The target surface covered by this minibinder is a patch of helices, with phenylalanine and leucine side chains set among polar ones, flanked by an N-terminal loop and the C-terminal tail. It belongs to a DUF3775 domain-containing protein from Alphaproteobacteria, and the sequence may represent just one domain. Every structure and binding effect described here was computed rather than measured.

Target sequence: MELTIPLQTVCFIIMKAREYYAKDVVTEPDPGSNPSDDRGTAVLEDHENDAVEQELRSLIANLSVDEQIDLVALMWLGRDDHATEDWEDVRSDAAREHNEHTADYLFGTPLLADYLADGLSILDYSCSDYEANRL

Starting binder, 70 residues: NPTEAFEAIFKNGTEGFVTFNKETKIIRIYHSGKVVTYDLDKKTFTANKPMPDLTEELLKKIIEKAKSLQ

Computed backbone of the complex, before any changes:
Amino acid sequence: MELTIPLQTVCFIIMKAREYYAKDVVTEPDPGSNPSDDRGTAVLEDHENDAVEQELRSLIANLSVDEQIDLVALMWLGRDDHATEDWEDVRSDAAREHNEHTADYLFGTPLLADYLADGLSILDYSCSDYEANRL
Amino acid sequence: NPTEAFEAIFKNGTEGFVTFNKETKIIRIYHSGKVVTYDLDKKTFTANKPMPDLTEELLKKIIEKAKSLQ
Repeated sequence: MELTIPLQTVCFIIMKAREYYAKDVVTEPDPGSNPSDDRGTAVLEDHENDAVEQELRSLIANLSVDEQIDLVALMWLGRDDHATEDWEDVRSDAAREHNEHTADYLFGTPLLADYLADGLSILDYSCSDYEANRL
Repeated sequence: NPTEAFEAIFKNGTEGFVTFNKETKIIRIYHSGKVVTYDLDKKTFTANKPMPDLTEELLKKIIEKAKSLQ
């Protein structure tokens, strides 16, 4: 199977989504239930999560239409536990339903990373062995 | 596939993500929630917010990498 979206891009999205949603776990509350104390802690976490969220949303929004279609189709492939031979049909459905809200849709999916990883695995791709194309 | 992607190491070991579209010749650099766009043909640079950790040296290396992938 040949994807229009680079594997490195999908794997980066998986890594960032896991970073964001892992940090979204509510920490155990401080026994001092004072509303003013919550304000300081929440603001700091929001700033770091805001950067990860903004980066991920910007990356997805700047993808080409074909790359966005691949990304949604990969997510559906993994979410609905399709077989490899279903790829063409799933991609065709994603292309038919594609709209300007792809980033919002994907980011609103808490299990995005797991679904994308499963979708890649169904197509015989893996992020565990992708060699980072680093400078 | 018209788009290439790779990572770049910024100061303090932090990672940036780079995309390069070989058809449009647009490079985008993502780091810490910021994005910089560089048009390889026009040699123009656009940023929503300053990216001070993107040194001239690193940008030069990113451009050279993108050119090698054409």

In the starting model, the binder's first strand ran from target Pro6 to the tail at Asn133, Arg134 and Leu135. Binder Phe17 and Tyr30, on the second and third strands, faced the target's helices, while Ile62 and Lys65 on the binder's helix met the tail. Each mutant was made from, and compared with, the best design up to that point, which I call the working design.

Judged against the starting design, the K65L mutant's predicted hold on the target was looser. Binder Lys65 had rested against target Leu135 and hydrogen-bonded to Asn133. Leucine kept the Leu135 contact, but its side chain cannot donate a hydrogen bond, which probably explains the loss. Lys65 stayed.

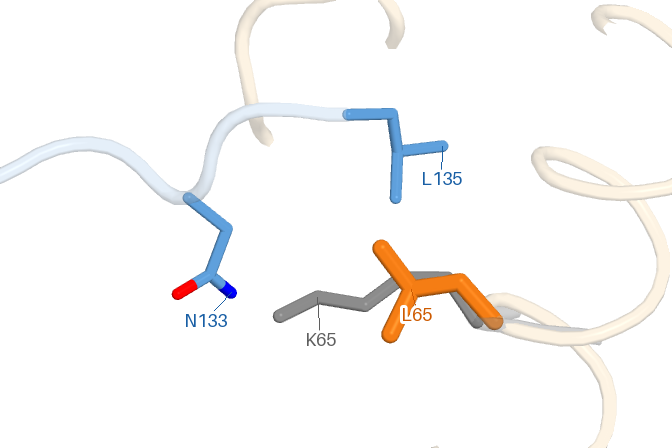
K65L beside target Asn133 and Leu135, with the old side chain in gray, the new one in orange and target residues in blue. The close-ups each come from a single predicted structure, whose polar contacts are dashed; the text goes by what most predictions agree on, which may be fewer bonds.

For E7Y with F17L, predicted binding was higher. On the first strand, binder Tyr7 gave up the glutamate's salt bridge to target Arg134 but still lay against that residue and kept the backbone pairing with Asn133 and Leu135. It also reached target Gln8 and Phe12 and hydrogen-bonded to the Gln8 backbone. Binder Leu17 covered the same target residues as the phenylalanine had: Gln8, Thr9, Phe12 and Leu59. A tyrosine bridging helix and tail is a plausible source of the gain, although neither substitution was tested alone. This became the working design.

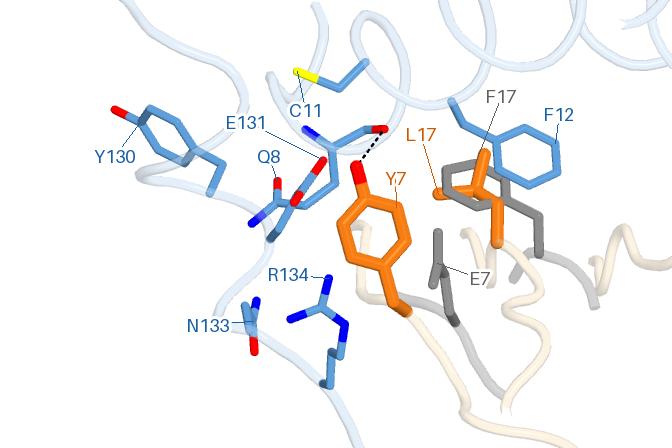
E7Y and F17L, with target residues including Gln8, Phe12, Asn133 and Arg134.

One would expect the mutant carrying E15T and Y30F to bind more weakly than the working design. Threonine at binder position 15, on the second strand, lost the salt bridge to target Arg134 and only grazed Phe12. Binder Phe30, lacking the hydroxyl, lost the hydrogen bond to target Asn62, and its ring left Phe12 and Glu55 to sit against Ser58 and Leu59. Either missing polar interaction could have mattered, and neither substitution was kept.

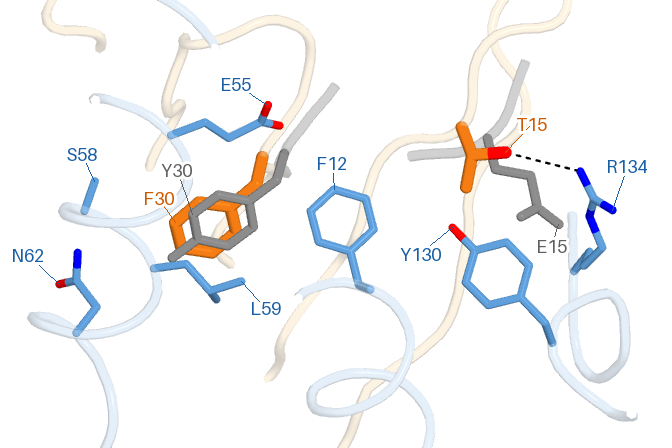
Y30F and E15T, with target residues including Phe12, Ser58, Leu59, Asn62 and Arg134.

Relative to the working design, E4I with I9E made the modelled interaction neither stronger nor weaker. Both sit on the binder's first strand. Before and after, position 4 only brushed target Pro6, and position 9 only brushed Arg134 and Leu135. Such marginal contact may be why exchanging charged and hydrophobic side chains mattered so little. The pair was not carried forward.

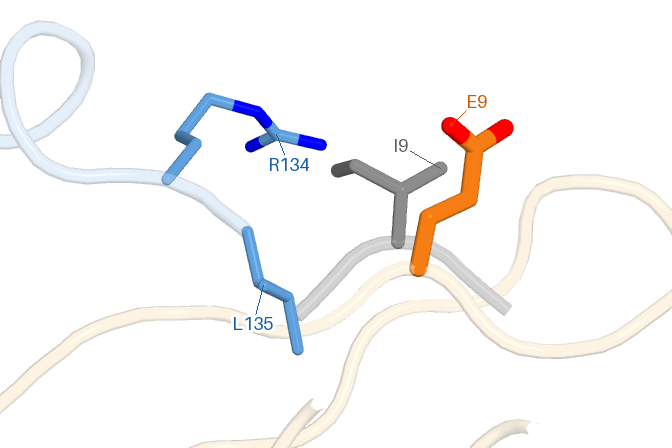
I9E near target Arg134 and Leu135.

Next came T19Q with H31K, and the predicted call was sharply reduced binding. Binder position 19, on the second strand, traded a faint contact with target Thr9 for faint ones with Leu59, Asn62 and Leu63. Position 31, on the third strand, kept its backbone hydrogen bond to target Glu55. These contacts do not explain so large a drop, and the working design stood.

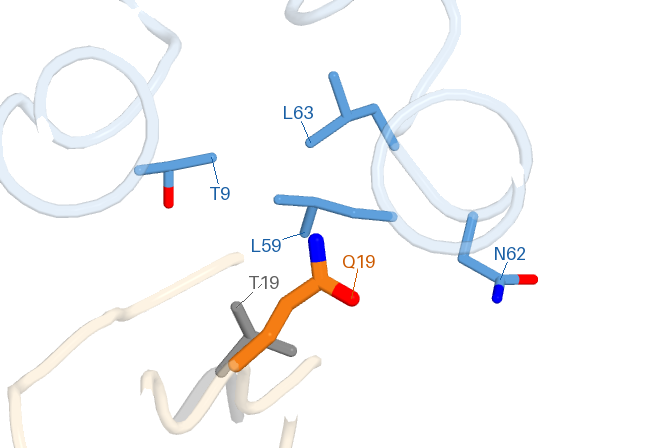
T19Q with target Thr9, Leu59, Asn62 and Leu63.

Against the working design, the mutant combining E15D, L17D and K61H had a far looser predicted hold. The model could not place it reliably on the target, so there were no new contacts to read. Previously, binder Glu15 had paired with target Arg134, Leu17 had sat against Phe12 and Leu59, and Lys61 on the helix had skimmed Leu135. I would suspect L17D, since burying a carboxylate against hydrophobic side chains is costly, but its effect was not isolated. All three were dropped.

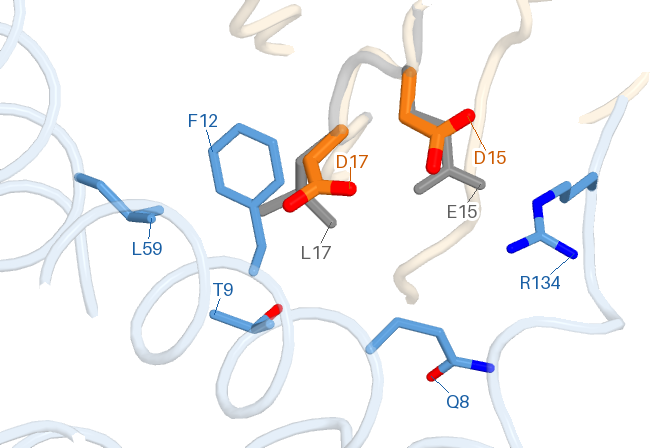
L17D and E15D, laid onto the earlier design's pose, with target Gln8, Thr9, Phe12, Leu59 and Arg134.

For N1S, G16Y and R28N together, computed binding was much lower. At the binder's N-terminus, serine kept the hydrogen bond to the target Thr4 backbone but lost asparagine's packing there. On the second strand, Gly16 had lightly touched target Phe12, whereas Tyr16 found no lasting partner. On the third, Asn28 scarcely reached target Asn62, against which Arg28 had lain. Binder Ile62 also came away from target Leu135. This mutant alone could not show which substitution was responsible, and it was set aside.

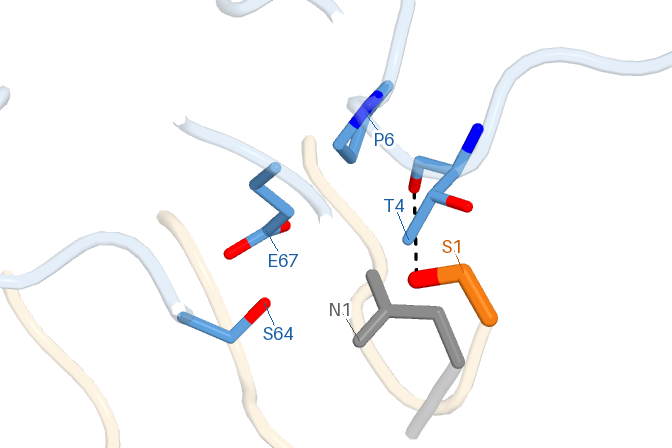
N1S with target Thr4, Pro6, Ser64 and Glu67.

With R28N alone, one would expect binding about as tight as the working design's. The shorter side chain again gave up most of its contact with target Asn62, so that contact appeared to contribute little, and R28N by itself could not account for the preceding drop. Binder Arg28 was retained.

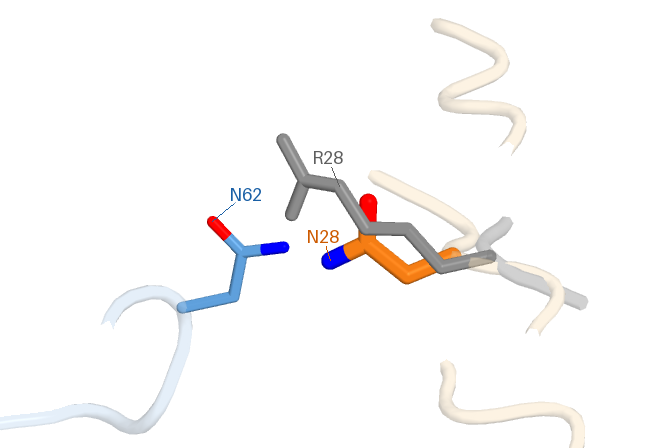
R28N beside target Asn62.

Relative to the working design, F6D with Y30Q made the predicted interaction far weaker. Binder Phe6, on the first strand, had lain against target Asn133 and Leu135, and aspartate kept only the latter. Binder Gln30 still met target Leu59 and hydrogen-bonded to the Glu55 backbone, but lost Phe12 and the bond to Asn62. The backbone bond from binder His31 to target Glu55 went too. Replacing both rings with polar groups probably removed useful buried surface, and both aromatics stayed.

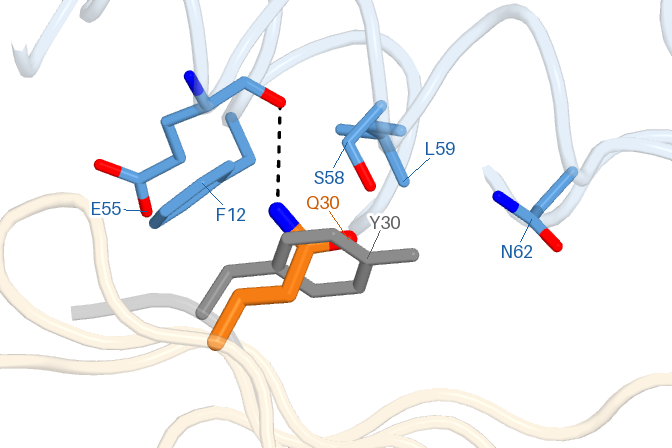
Y30Q with target Phe12, Glu55, Ser58, Leu59 and Asn62.

The prediction for Y7E with Y30F was a large reduction in binding. Binder Glu7 recovered its salt bridge to target Arg134 and still touched Phe12, but lost the packing and hydrogen bond at Gln8. Binder Phe30 touched target Leu59 and Asn62 with no hydrogen bond, and no longer reached Phe12 or Glu55. The salt bridge apparently could not make up for what the two tyrosines had supplied, so the working design was unchanged.

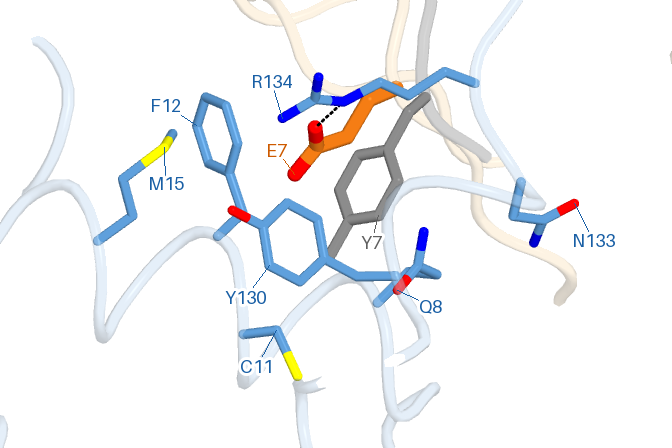
Y7E with target residues including Gln8, Phe12, Tyr130 and Arg134.

Judged against the working design, the A5Y mutant's modelled hold was far looser. On the first strand, binder Tyr5 stayed against target Pro6, as alanine had, and added a backbone hydrogen bond to Asn133. Binder Tyr7 also gained contacts with the target's tail. However, binder Asn1, Thr3 and Leu17 lost their packing against target Thr4, Glu67 and Gln8, respectively. My reading is that the bulky ring shifted the strand out of its seat, at a cost the new contacts did not repay. Ala5 stayed.

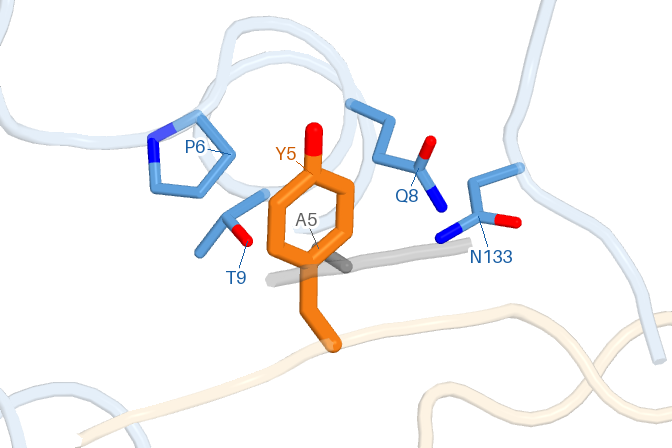
A5Y with target Pro6, Gln8, Thr9 and Asn133.

For K61R, predicted binding was steady. Lysine and arginine at this position on the binder's helix both made only glancing contact with target Leu135, consistent with a charge-preserving change at the rim of the interface. The working design kept its lysine.

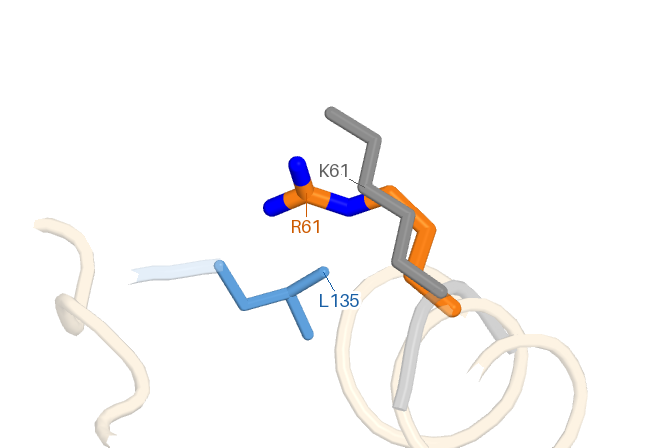
K61R beside target Leu135.

One would expect the mutant with A5P, Y7E and R28S to bind far more weakly than the working design. Binder Pro5 touched target Pro6 and Gln8, but Glu7 lost the backbone pairing with the tail and kept only a trace of contact with Gln8. Binder Ser28 hardly reached target Asn62. Proline restricts the backbone and lacks an amide hydrogen, so it may have distorted the first strand, especially as Glu7 had paired with the tail in other designs. None of the three was kept.

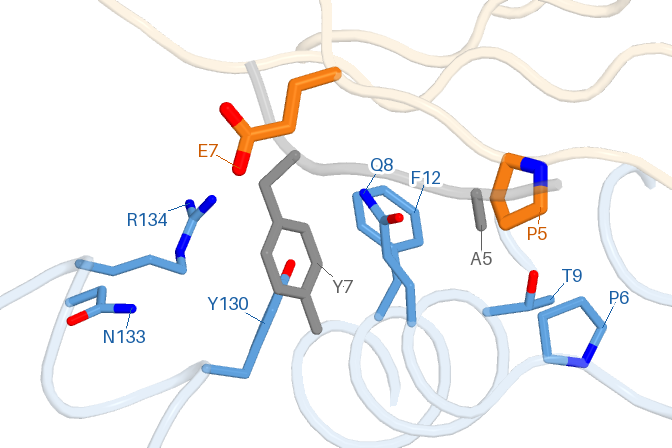
Y7E and A5P, with target residues including Pro6, Gln8, Phe12, Asn133 and Arg134.

Relative to the working design, T3K, R28A and K61Y made the computed interaction weaker. On the first strand, binder Lys3 formed a salt bridge with target Glu67 and a hydrogen bond to the Asn62 backbone, but lost threonine's contact with Pro6. Binder Ala28 and Tyr61 had no persistent target contact. At the tail, binder Phe6 left Leu135, while Tyr7 lost its pairing with Asn133 and its packing against Arg134. Those losses may have outweighed the new charge pair, and the mutant was dropped.

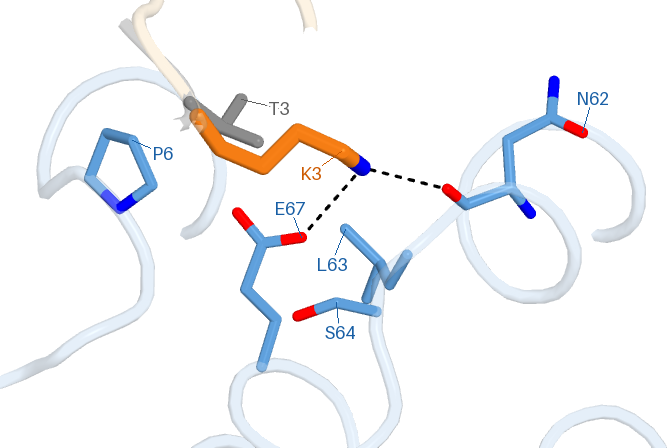
T3K with target Pro6, Asn62, Leu63, Ser64 and Glu67.

On S32D, the predicted call was essentially no change in binding. Binder Ser32, in the loop after the third strand, had lightly touched target Lys16 and Glu55, and aspartate brushed only Glu55. The added charge formed no salt bridge and seemed too peripheral to matter. The working design remained as it was.

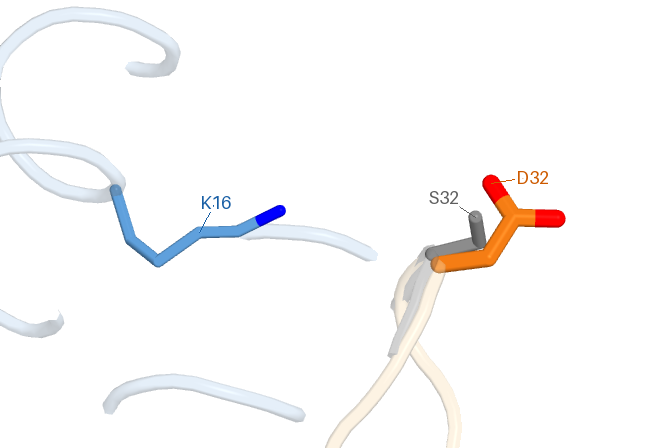
S32D near target Lys16.

Judged against the working design, the N1S mutant's predicted hold was firmer. Binder Ser1 kept the hydrogen bond to the target Thr4 backbone while losing the packing against that residue, so the contacts offer no clear reason for the gain. N1S was carried forward. Since neither N1S nor R28N was harmful alone, their earlier drop alongside G16Y most likely came from that tyrosine, by itself or in combination.

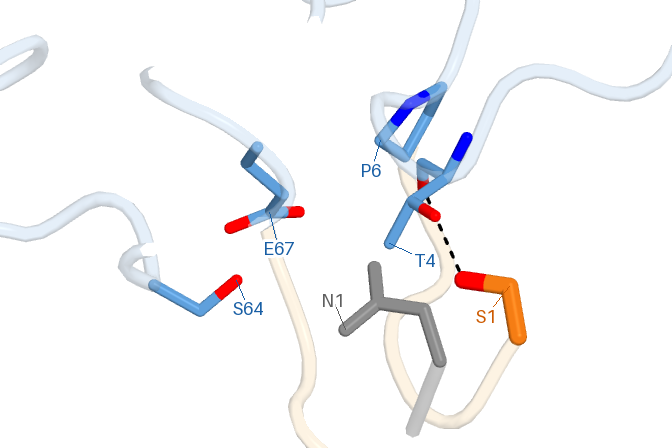
N1S beside target Thr4, with Pro6, Ser64 and Glu67 also drawn.

For S32D, V36G and K61R together, predicted binding was higher than for the working design that now carried Ser1. Binder Arg61 settled against target Leu135, which lysine had only skimmed. Asp32 remained at the fringe of target Glu55, and position 36, on the fourth strand, had no lasting target contact as valine or glycine. S32D and K61R had each been neutral before N1S was adopted, so the gain may reflect an indirect effect of V36G or the combination as a whole. All three were kept.

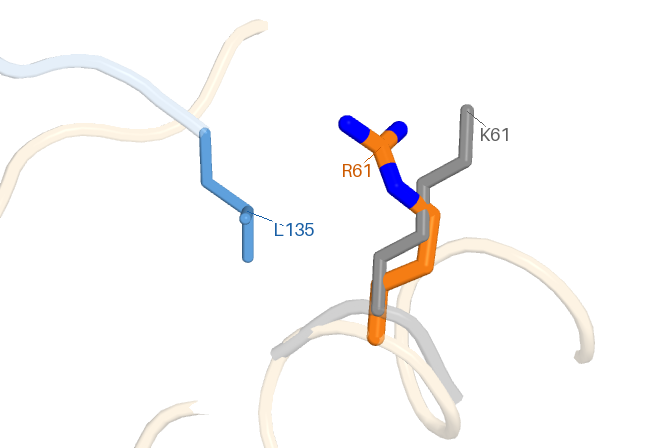
K61R with target Leu135.

That mutant was the best design overall, with far stronger predicted binding than the start. It carried N1S, E7Y, F17L, S32D, V36G and K61R.

Final binder: SPTEAFYAIFKNGTEGLVTFNKETKIIRIYHDGKVGTYDLDKKTFTANKPMPDLTEELLKRIIEKAKSLQ

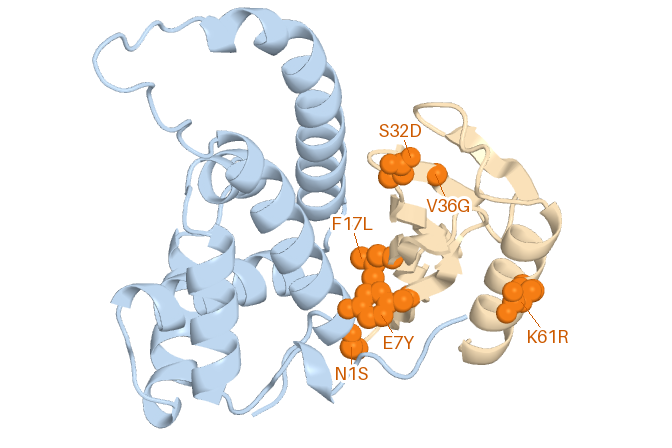
The whole final complex, with the target in pale blue, the binder in pale orange and side chains that differ from the start as orange spheres.

Taken together, the predictions favored a binder that held the target's helices and tail at once. At binder position 7 they favored tyrosine, whose side chain reached target Gln8 and Phe12 while its backbone paired with Leu135. Alongside it they favored a hydrophobic residue such as leucine at 17, facing target Phe12 and Leu59, and tyrosine at 30, offering a ring to the same patch and a hydroxyl to Asn62. These preferences all came from combined substitutions, so their individual weights are uncertain. Around the tail, the best model placed binder Phe6, Arg61 and Ile62 against target Leu135, an acidic Glu15 opposite Arg134, and Lys65 as a hydrogen-bond donor to Asn133.

Small side chains were favored at binder positions 1 and 5, serine and alanine respectively, and probably glycine at 16, while positions 4, 9, 28 and 32 tolerated at least some change. The predictions argued against bulk at 5 and against losing the donor at 65. With less certainty, they also disfavored proline in the first strand, aspartate at 6 or 17, replacing either interface tyrosine, and the pairing of T19Q with H31K.